# Ranking antibody variants against a Prevotella protein

The target was the phage integrase SAM-like domain-containing protein from Prevotella.

Target sequence: MSTTFKAVVYAHHKKADGTYNVKIRVTHNRQRRHIATNIFVTKEELTRGLKIKSAKVNDLLKKEITKYQEITATIPTAKASCMGVAEVVEYISNYERTHSVFNLDFIEFSRQITDEYIKAGRVGTAKSYECTIKALVRWLKREHLYINEIMVQFLTDFYLWINFYLCGIKHN

Starting antibody Fv, with heavy and light chains each numbered sequentially: VH: QITLKESGPTLVKPTQTLTLTCTFSGFSLTTEGVGISWIRQPPGKALEWLALIYYNDAKYNNPSLKSRLTVTKDTSKNQVVLTMTNMDPVDTATYYCARLHPDNLLDYWGQGTLVTVSS VL: DIQMTQSPSSLSTSVGDRVTITCRASQGVDNELAWYQQKPGKAPKLLIYEAKILQSGVASRFSGSGSGTDFTFTISSLQPEDVATYFCQQDDDLPWTFGQGTKLEIK

All structures and binding outcomes here were predicted by a computer model, and none was measured experimentally.

Trial 1. Light Asn31Phe and light Asp92Gly scored below the starting design, which remained the parent sequence. Light Asp92 had formed salt bridges with target Lys6 and Lys51, whereas light Asn31 had only grazed target Thr4 and Arg25. Removing the charge was a plausible cost, but the variant could not be placed reliably on the target.

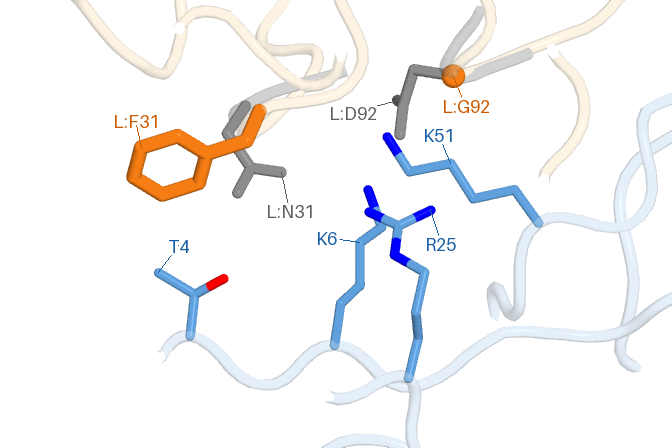
Light Asp92Gly and Asn31Phe overlaid on the parent's pose, with old side chains gray, new ones orange, and target Thr4, Lys6, Arg25 and Lys51 blue. These views use one predicted model apiece and draw its polar contacts as dashes; only those that persist from model to model count as bonds in the text.

Trial 2. With light Asp30Ala and light Asp93Leu, the modelled interaction got weaker. Light Asp30 had paired with target Lys6, and light Asp93 had hydrogen-bonded to target Thr47 and the Gly49 backbone. Neither nonpolar side chain could supply those bonds, although the new binding arrangement was too uncertain to interpret.

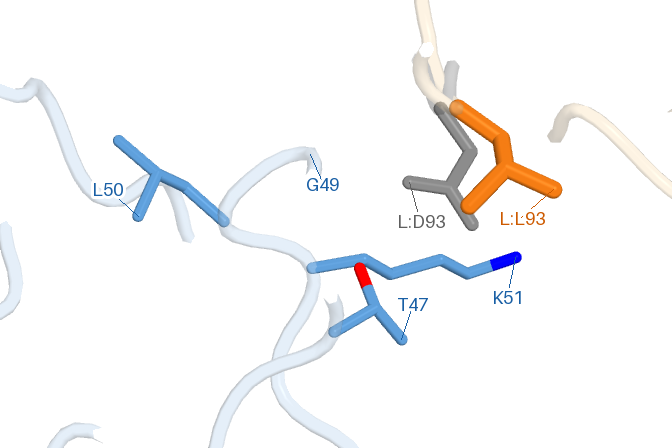
Light Asp93Leu overlaid on the parent's pose, beside target Thr47, Gly49, Leu50 and Lys51.

Trial 3. Heavy Gly33Arg and heavy Asn56Ser scored about level with the parent sequence, which was retained. The serine rested against target His12 as the asparagine had, and the arginine found no lasting partner. Heavy Ala58 gained contact with target Ala11, to no clear benefit.

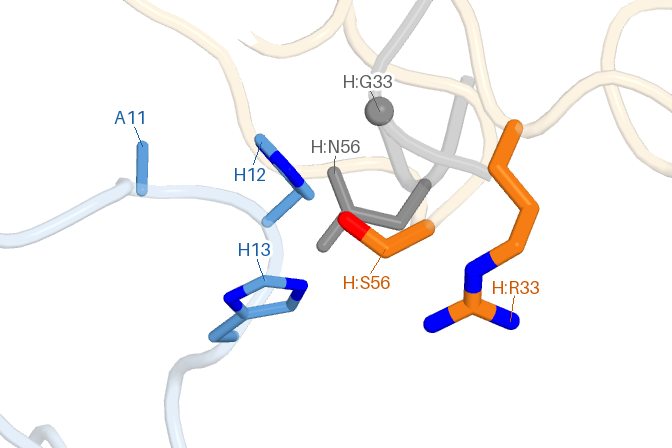
Heavy Asn56Ser and Gly33Arg with target Ala11, His12 and His13.

Trial 4. Heavy Tyr60Val and heavy Asp103Gly made the modelled interaction much stronger, and both entered the parent sequence. In CDR-H3, heavy 103 traded a salt bridge with target Arg32 and a hydrogen bond to target Tyr10 for a backbone hydrogen bond to that arginine. In CDR-H2, the tyrosine had lain against target Ala11 and Leu50, while valine only brushed Ala11. Heavy Ala58 now met target Ala11 and His12, and heavy Asn104 met target Tyr10, though light Glu32 and Asp93 lost bonds to target Lys6 and Gly49, respectively. Smaller side chains may have let the heavy loops settle closer, but neither replacement could be credited alone.

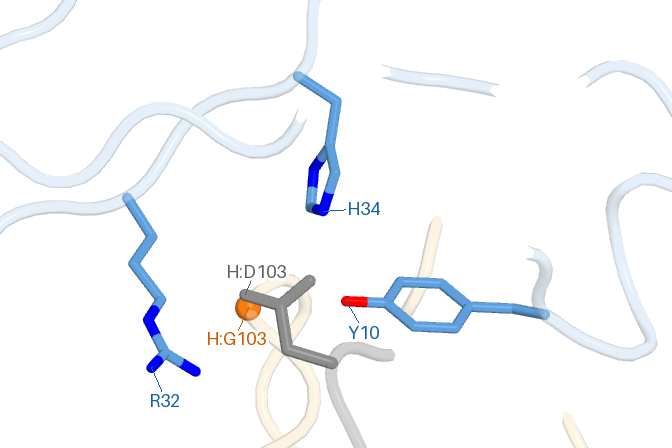
Heavy Asp103Gly with target Tyr10, Arg32 and His34.

Trial 5. Heavy Gly33Leu and heavy Tyr55Phe scored far below the new parent sequence. The leucine made no stable contact, and phenylalanine still leaned on target His12 without the tyrosine's hydroxyl. Light Glu50 lost its hydrogen bond to target Thr4, but the contacts hardly explained so large a drop.

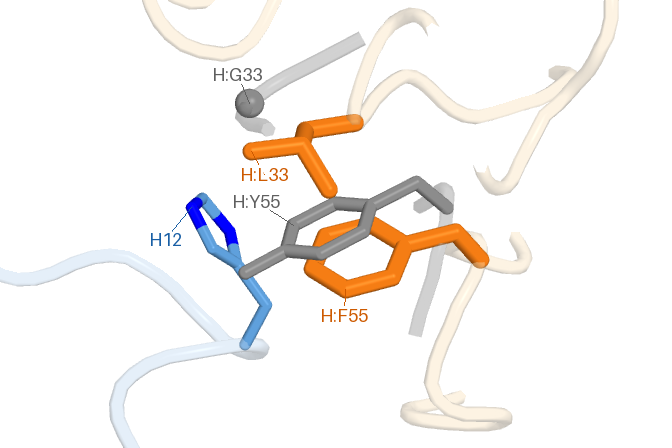
Heavy Tyr55Phe and Gly33Leu beside target His12.

Trial 6. The variant with heavy Tyr54Arg and light Asp93Phe was far inferior by the score and yielded no trustworthy pose. Heavy Tyr54 had packed against target Ala11 and His12, and light Asp93 against target Lys51. Adding a positive charge and removing a negative one probably suited this basic surface poorly.

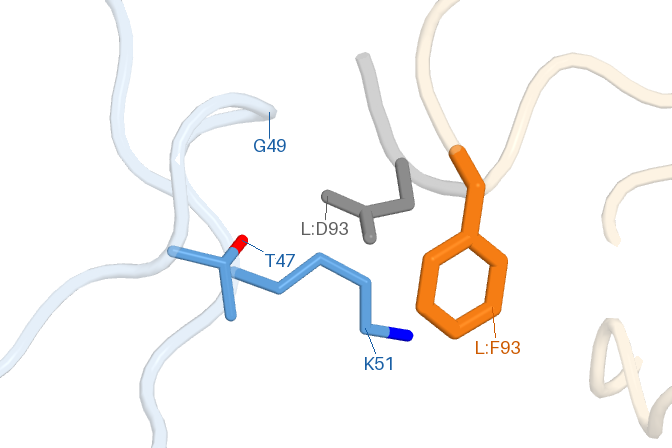
Light Asp93Phe with target Thr47, Gly49 and Lys51.

Trial 7. Heavy Ala58Val and light Asp93Ala greatly weakened the modelled interaction. Both kept their partners, target Ala11 and His12 for the valine and Lys51 for the alanine. Despite new light-chain contacts, heavy Tyr54, Asn56 and Leu105 lost their packing against target Ala11, His12 and Arg32, respectively. The branched valine may have pushed its neighbors away.

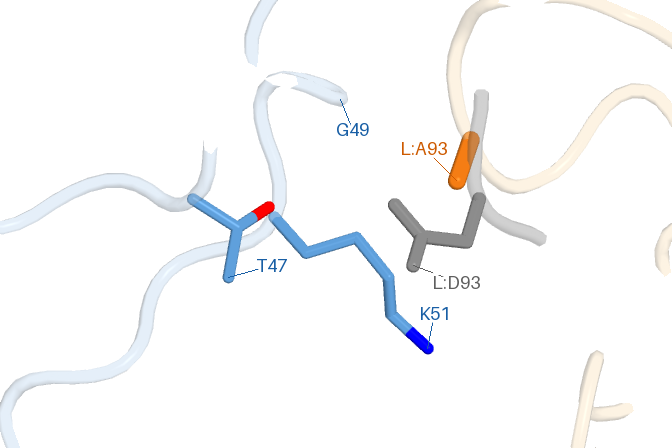
Light Asp93Ala with target Thr47, Gly49 and Lys51.

Trial 8. Heavy Gly103Ser and light Ser56Tyr scored above the parent sequence and were carried forward. Heavy Ser103 kept the backbone hydrogen bond to target Arg32 and added packing against it. In CDR-L2, tyrosine lay against target Arg30, which the short serine had scarcely reached. Aromatic rings pack well against arginine, although either replacement could have contributed.

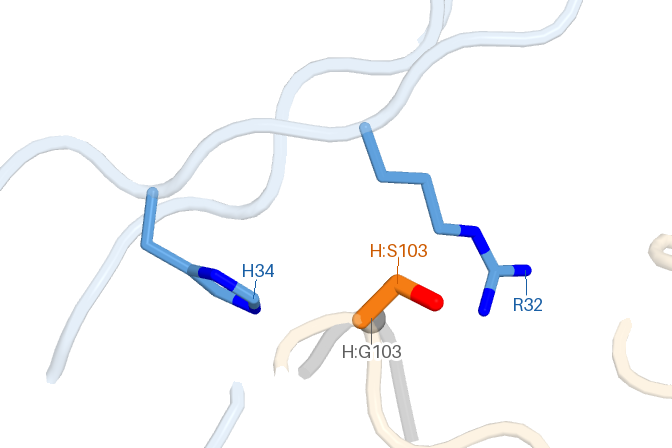
Heavy Gly103Ser beside target Arg32 and His34.

Trial 9. With heavy His101Asn and heavy Ser103Gly, the modelled interaction got stronger, and this variant became the parent sequence. Glycine gave up the serine's packing but preserved the backbone bond to target Arg32. Neither residue at heavy 101 touched the target consistently, so the contacts left the gain unexplained.

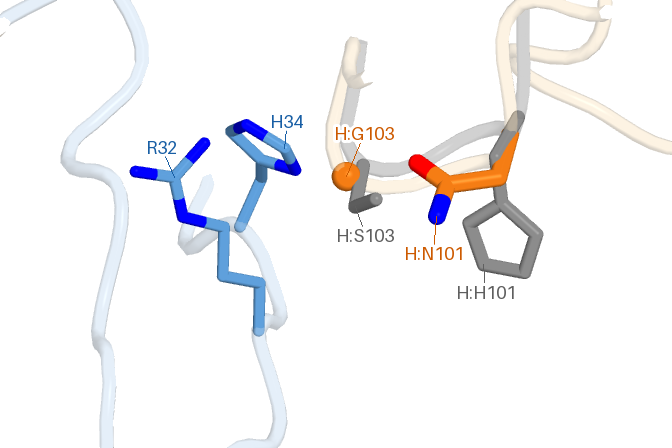
Heavy Ser103Gly and His101Asn with target Arg32 and His34.

Trial 10. Heavy Ala58Val and light Glu32Asp scored far below the parent sequence. The shorter acid in CDR-L1 kept its salt bridge to target Arg25 and added one to Lys6. However, heavy Glu32 lost its bridge to target Lys23, and heavy Tyr54 and Asn56 again lost packing against target Ala11 and His12. The repeated pattern suggested crowding by valine.

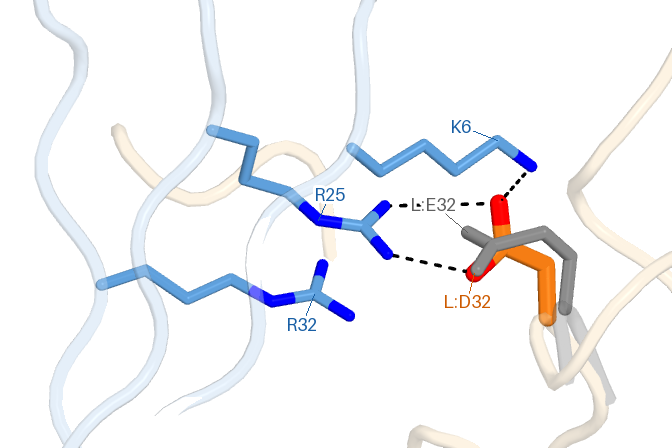
Light Glu32Asp with target Lys6, Arg25 and Arg32.

Trial 11. Light Gly28Arg and light Leu94Asp gave a design that was inferior by the score. The glycine had skimmed target Lys51, while arginine found no steady partner. The aspartate sat against target Gly49 as leucine had, but nearby light Asp92 lost its packing against target Lys51, perhaps reflecting a disturbed CDR-L3.

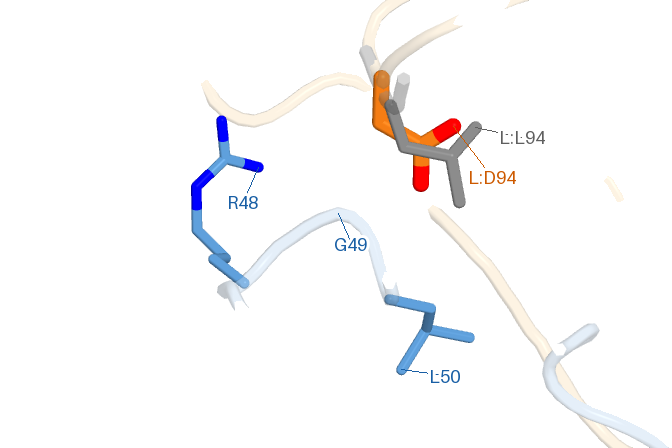
Light Leu94Asp beside target Arg48, Gly49 and Leu50.

Trial 12. After heavy Leu105Glu and light Glu32Gln, the modelled interaction was much weaker. Heavy 105 exchanged packing against target Arg32 for a salt bridge, and heavy Gly103 lost its backbone bond to that arginine. Light 32 went from a salt bridge with target Arg25 to a hydrogen bond. Either exchange may have been costly, and new contacts from light Glu50 and Asp93 did not compensate.

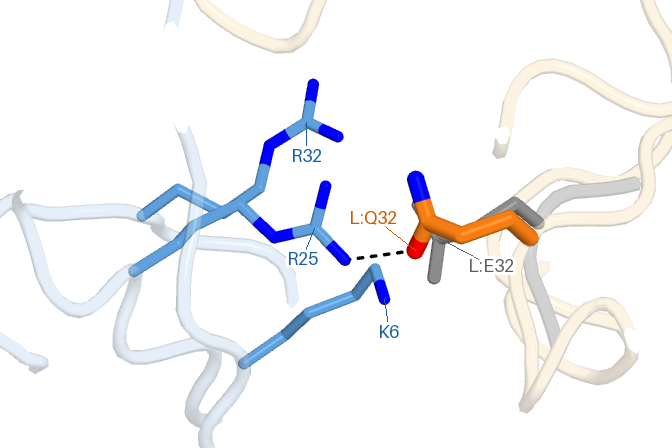
Light Glu32Gln with target Lys6, Arg25 and Arg32.

Trial 13. Heavy Tyr55Ser and heavy Ala58Val scored far below the parent sequence. Serine appeared too short to replace the ring against target His12. Valine kept the alanine's contacts, but once more heavy Tyr54 parted from target Ala11, and heavy Glu32 from target Lys23.

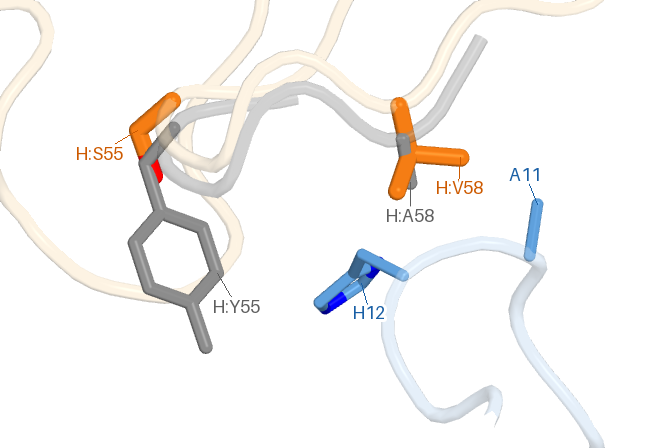
Heavy Ala58Val and Tyr55Ser beside target Ala11 and His12.

Trial 14. Light Asp30Tyr and light Leu54Trp left the score essentially unchanged and were not kept. The tyrosine gave up a salt bridge to target Lys6, and light Asp92 lost packing against target Lys51. Tryptophan, however, rested on target Arg30, which leucine had only grazed, so gains and losses may have cancelled.

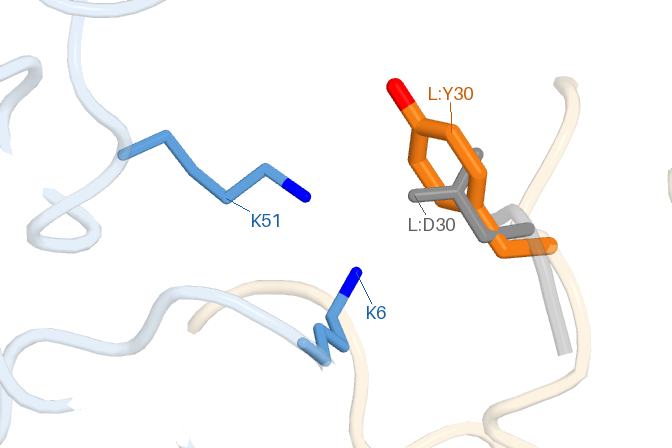
Light Asp30Tyr with target Lys6 and Lys51.

Trial 15. The pairing of heavy Tyr55Thr and heavy Gly103Glu was far inferior by the score. Threonine lost the ring's contact with target His12, a likely cost. Glutamate kept the backbone bond to target Arg32 and packed against it without forming a salt bridge. Elsewhere, light Glu32 gained a bridge to target Lys6, and light Glu50 lost its bond to target Thr4.

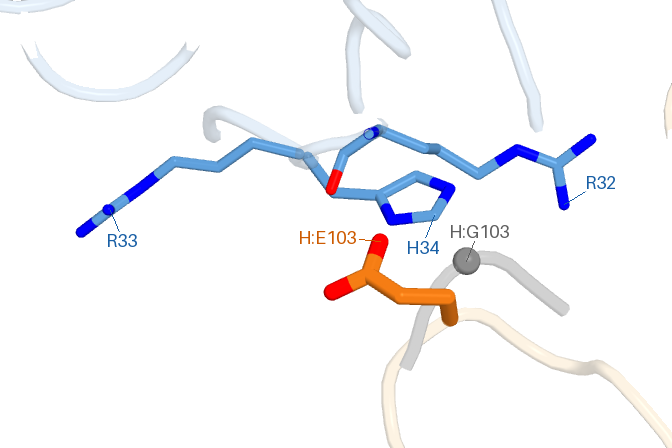
Heavy Gly103Glu with target Arg32, Arg33 and His34.

The best design came from trial 9 and scored far above the start, with a confidently predicted interface. It carried heavy Tyr60Val, His101Asn and Asp103Gly, together with light Ser56Tyr.

Final sequence: VH: QITLKESGPTLVKPTQTLTLTCTFSGFSLTTEGVGISWIRQPPGKALEWLALIYYNDAKVNNPSLKSRLTVTKDTSKNQVVLTMTNMDPVDTATYYCARLNPGNLLDYWGQGTLVTVSS VL: DIQMTQSPSSLSTSVGDRVTITCRASQGVDNELAWYQQKPGKAPKLLIYEAKILQYGVASRFSGSGSGTDFTFTISSLQPEDVATYFCQQDDDLPWTFGQGTKLEIK

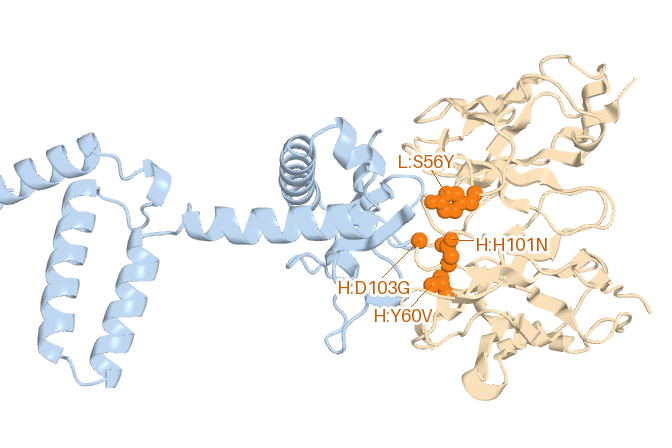
The whole final complex, with the target pale blue, the binder pale orange and side chains that differ from the start as orange spheres.

Against this target, the predictions favored an acidic light chain: Asp30 and Asp92 facing target Lys6, Asp92 also facing target Lys51, Glu32 facing target Arg25, and Glu50 bridging target Arg25 and Arg32. Heavy Glu32 and light Asp1 added salt bridges to target Lys23 and Arg48. An aromatic residue near target Arg30 may have helped, though light Tyr56 was not among the final design's steady contacts.

On the heavy chain, the predictions favored tyrosines at 54 and 55 and a small alanine at 58 around target Ala11 and His12, with valine at 60. Target Arg32 was best met by a backbone hydrogen bond from glycine or serine at heavy 103 and packing from heavy Leu105. The choices to avoid were valine at heavy 58, acids at heavy 103 or 105, and replacing heavy Tyr55 or light Asp93. Because replacements always came in pairs, each of these preferences remained an inference.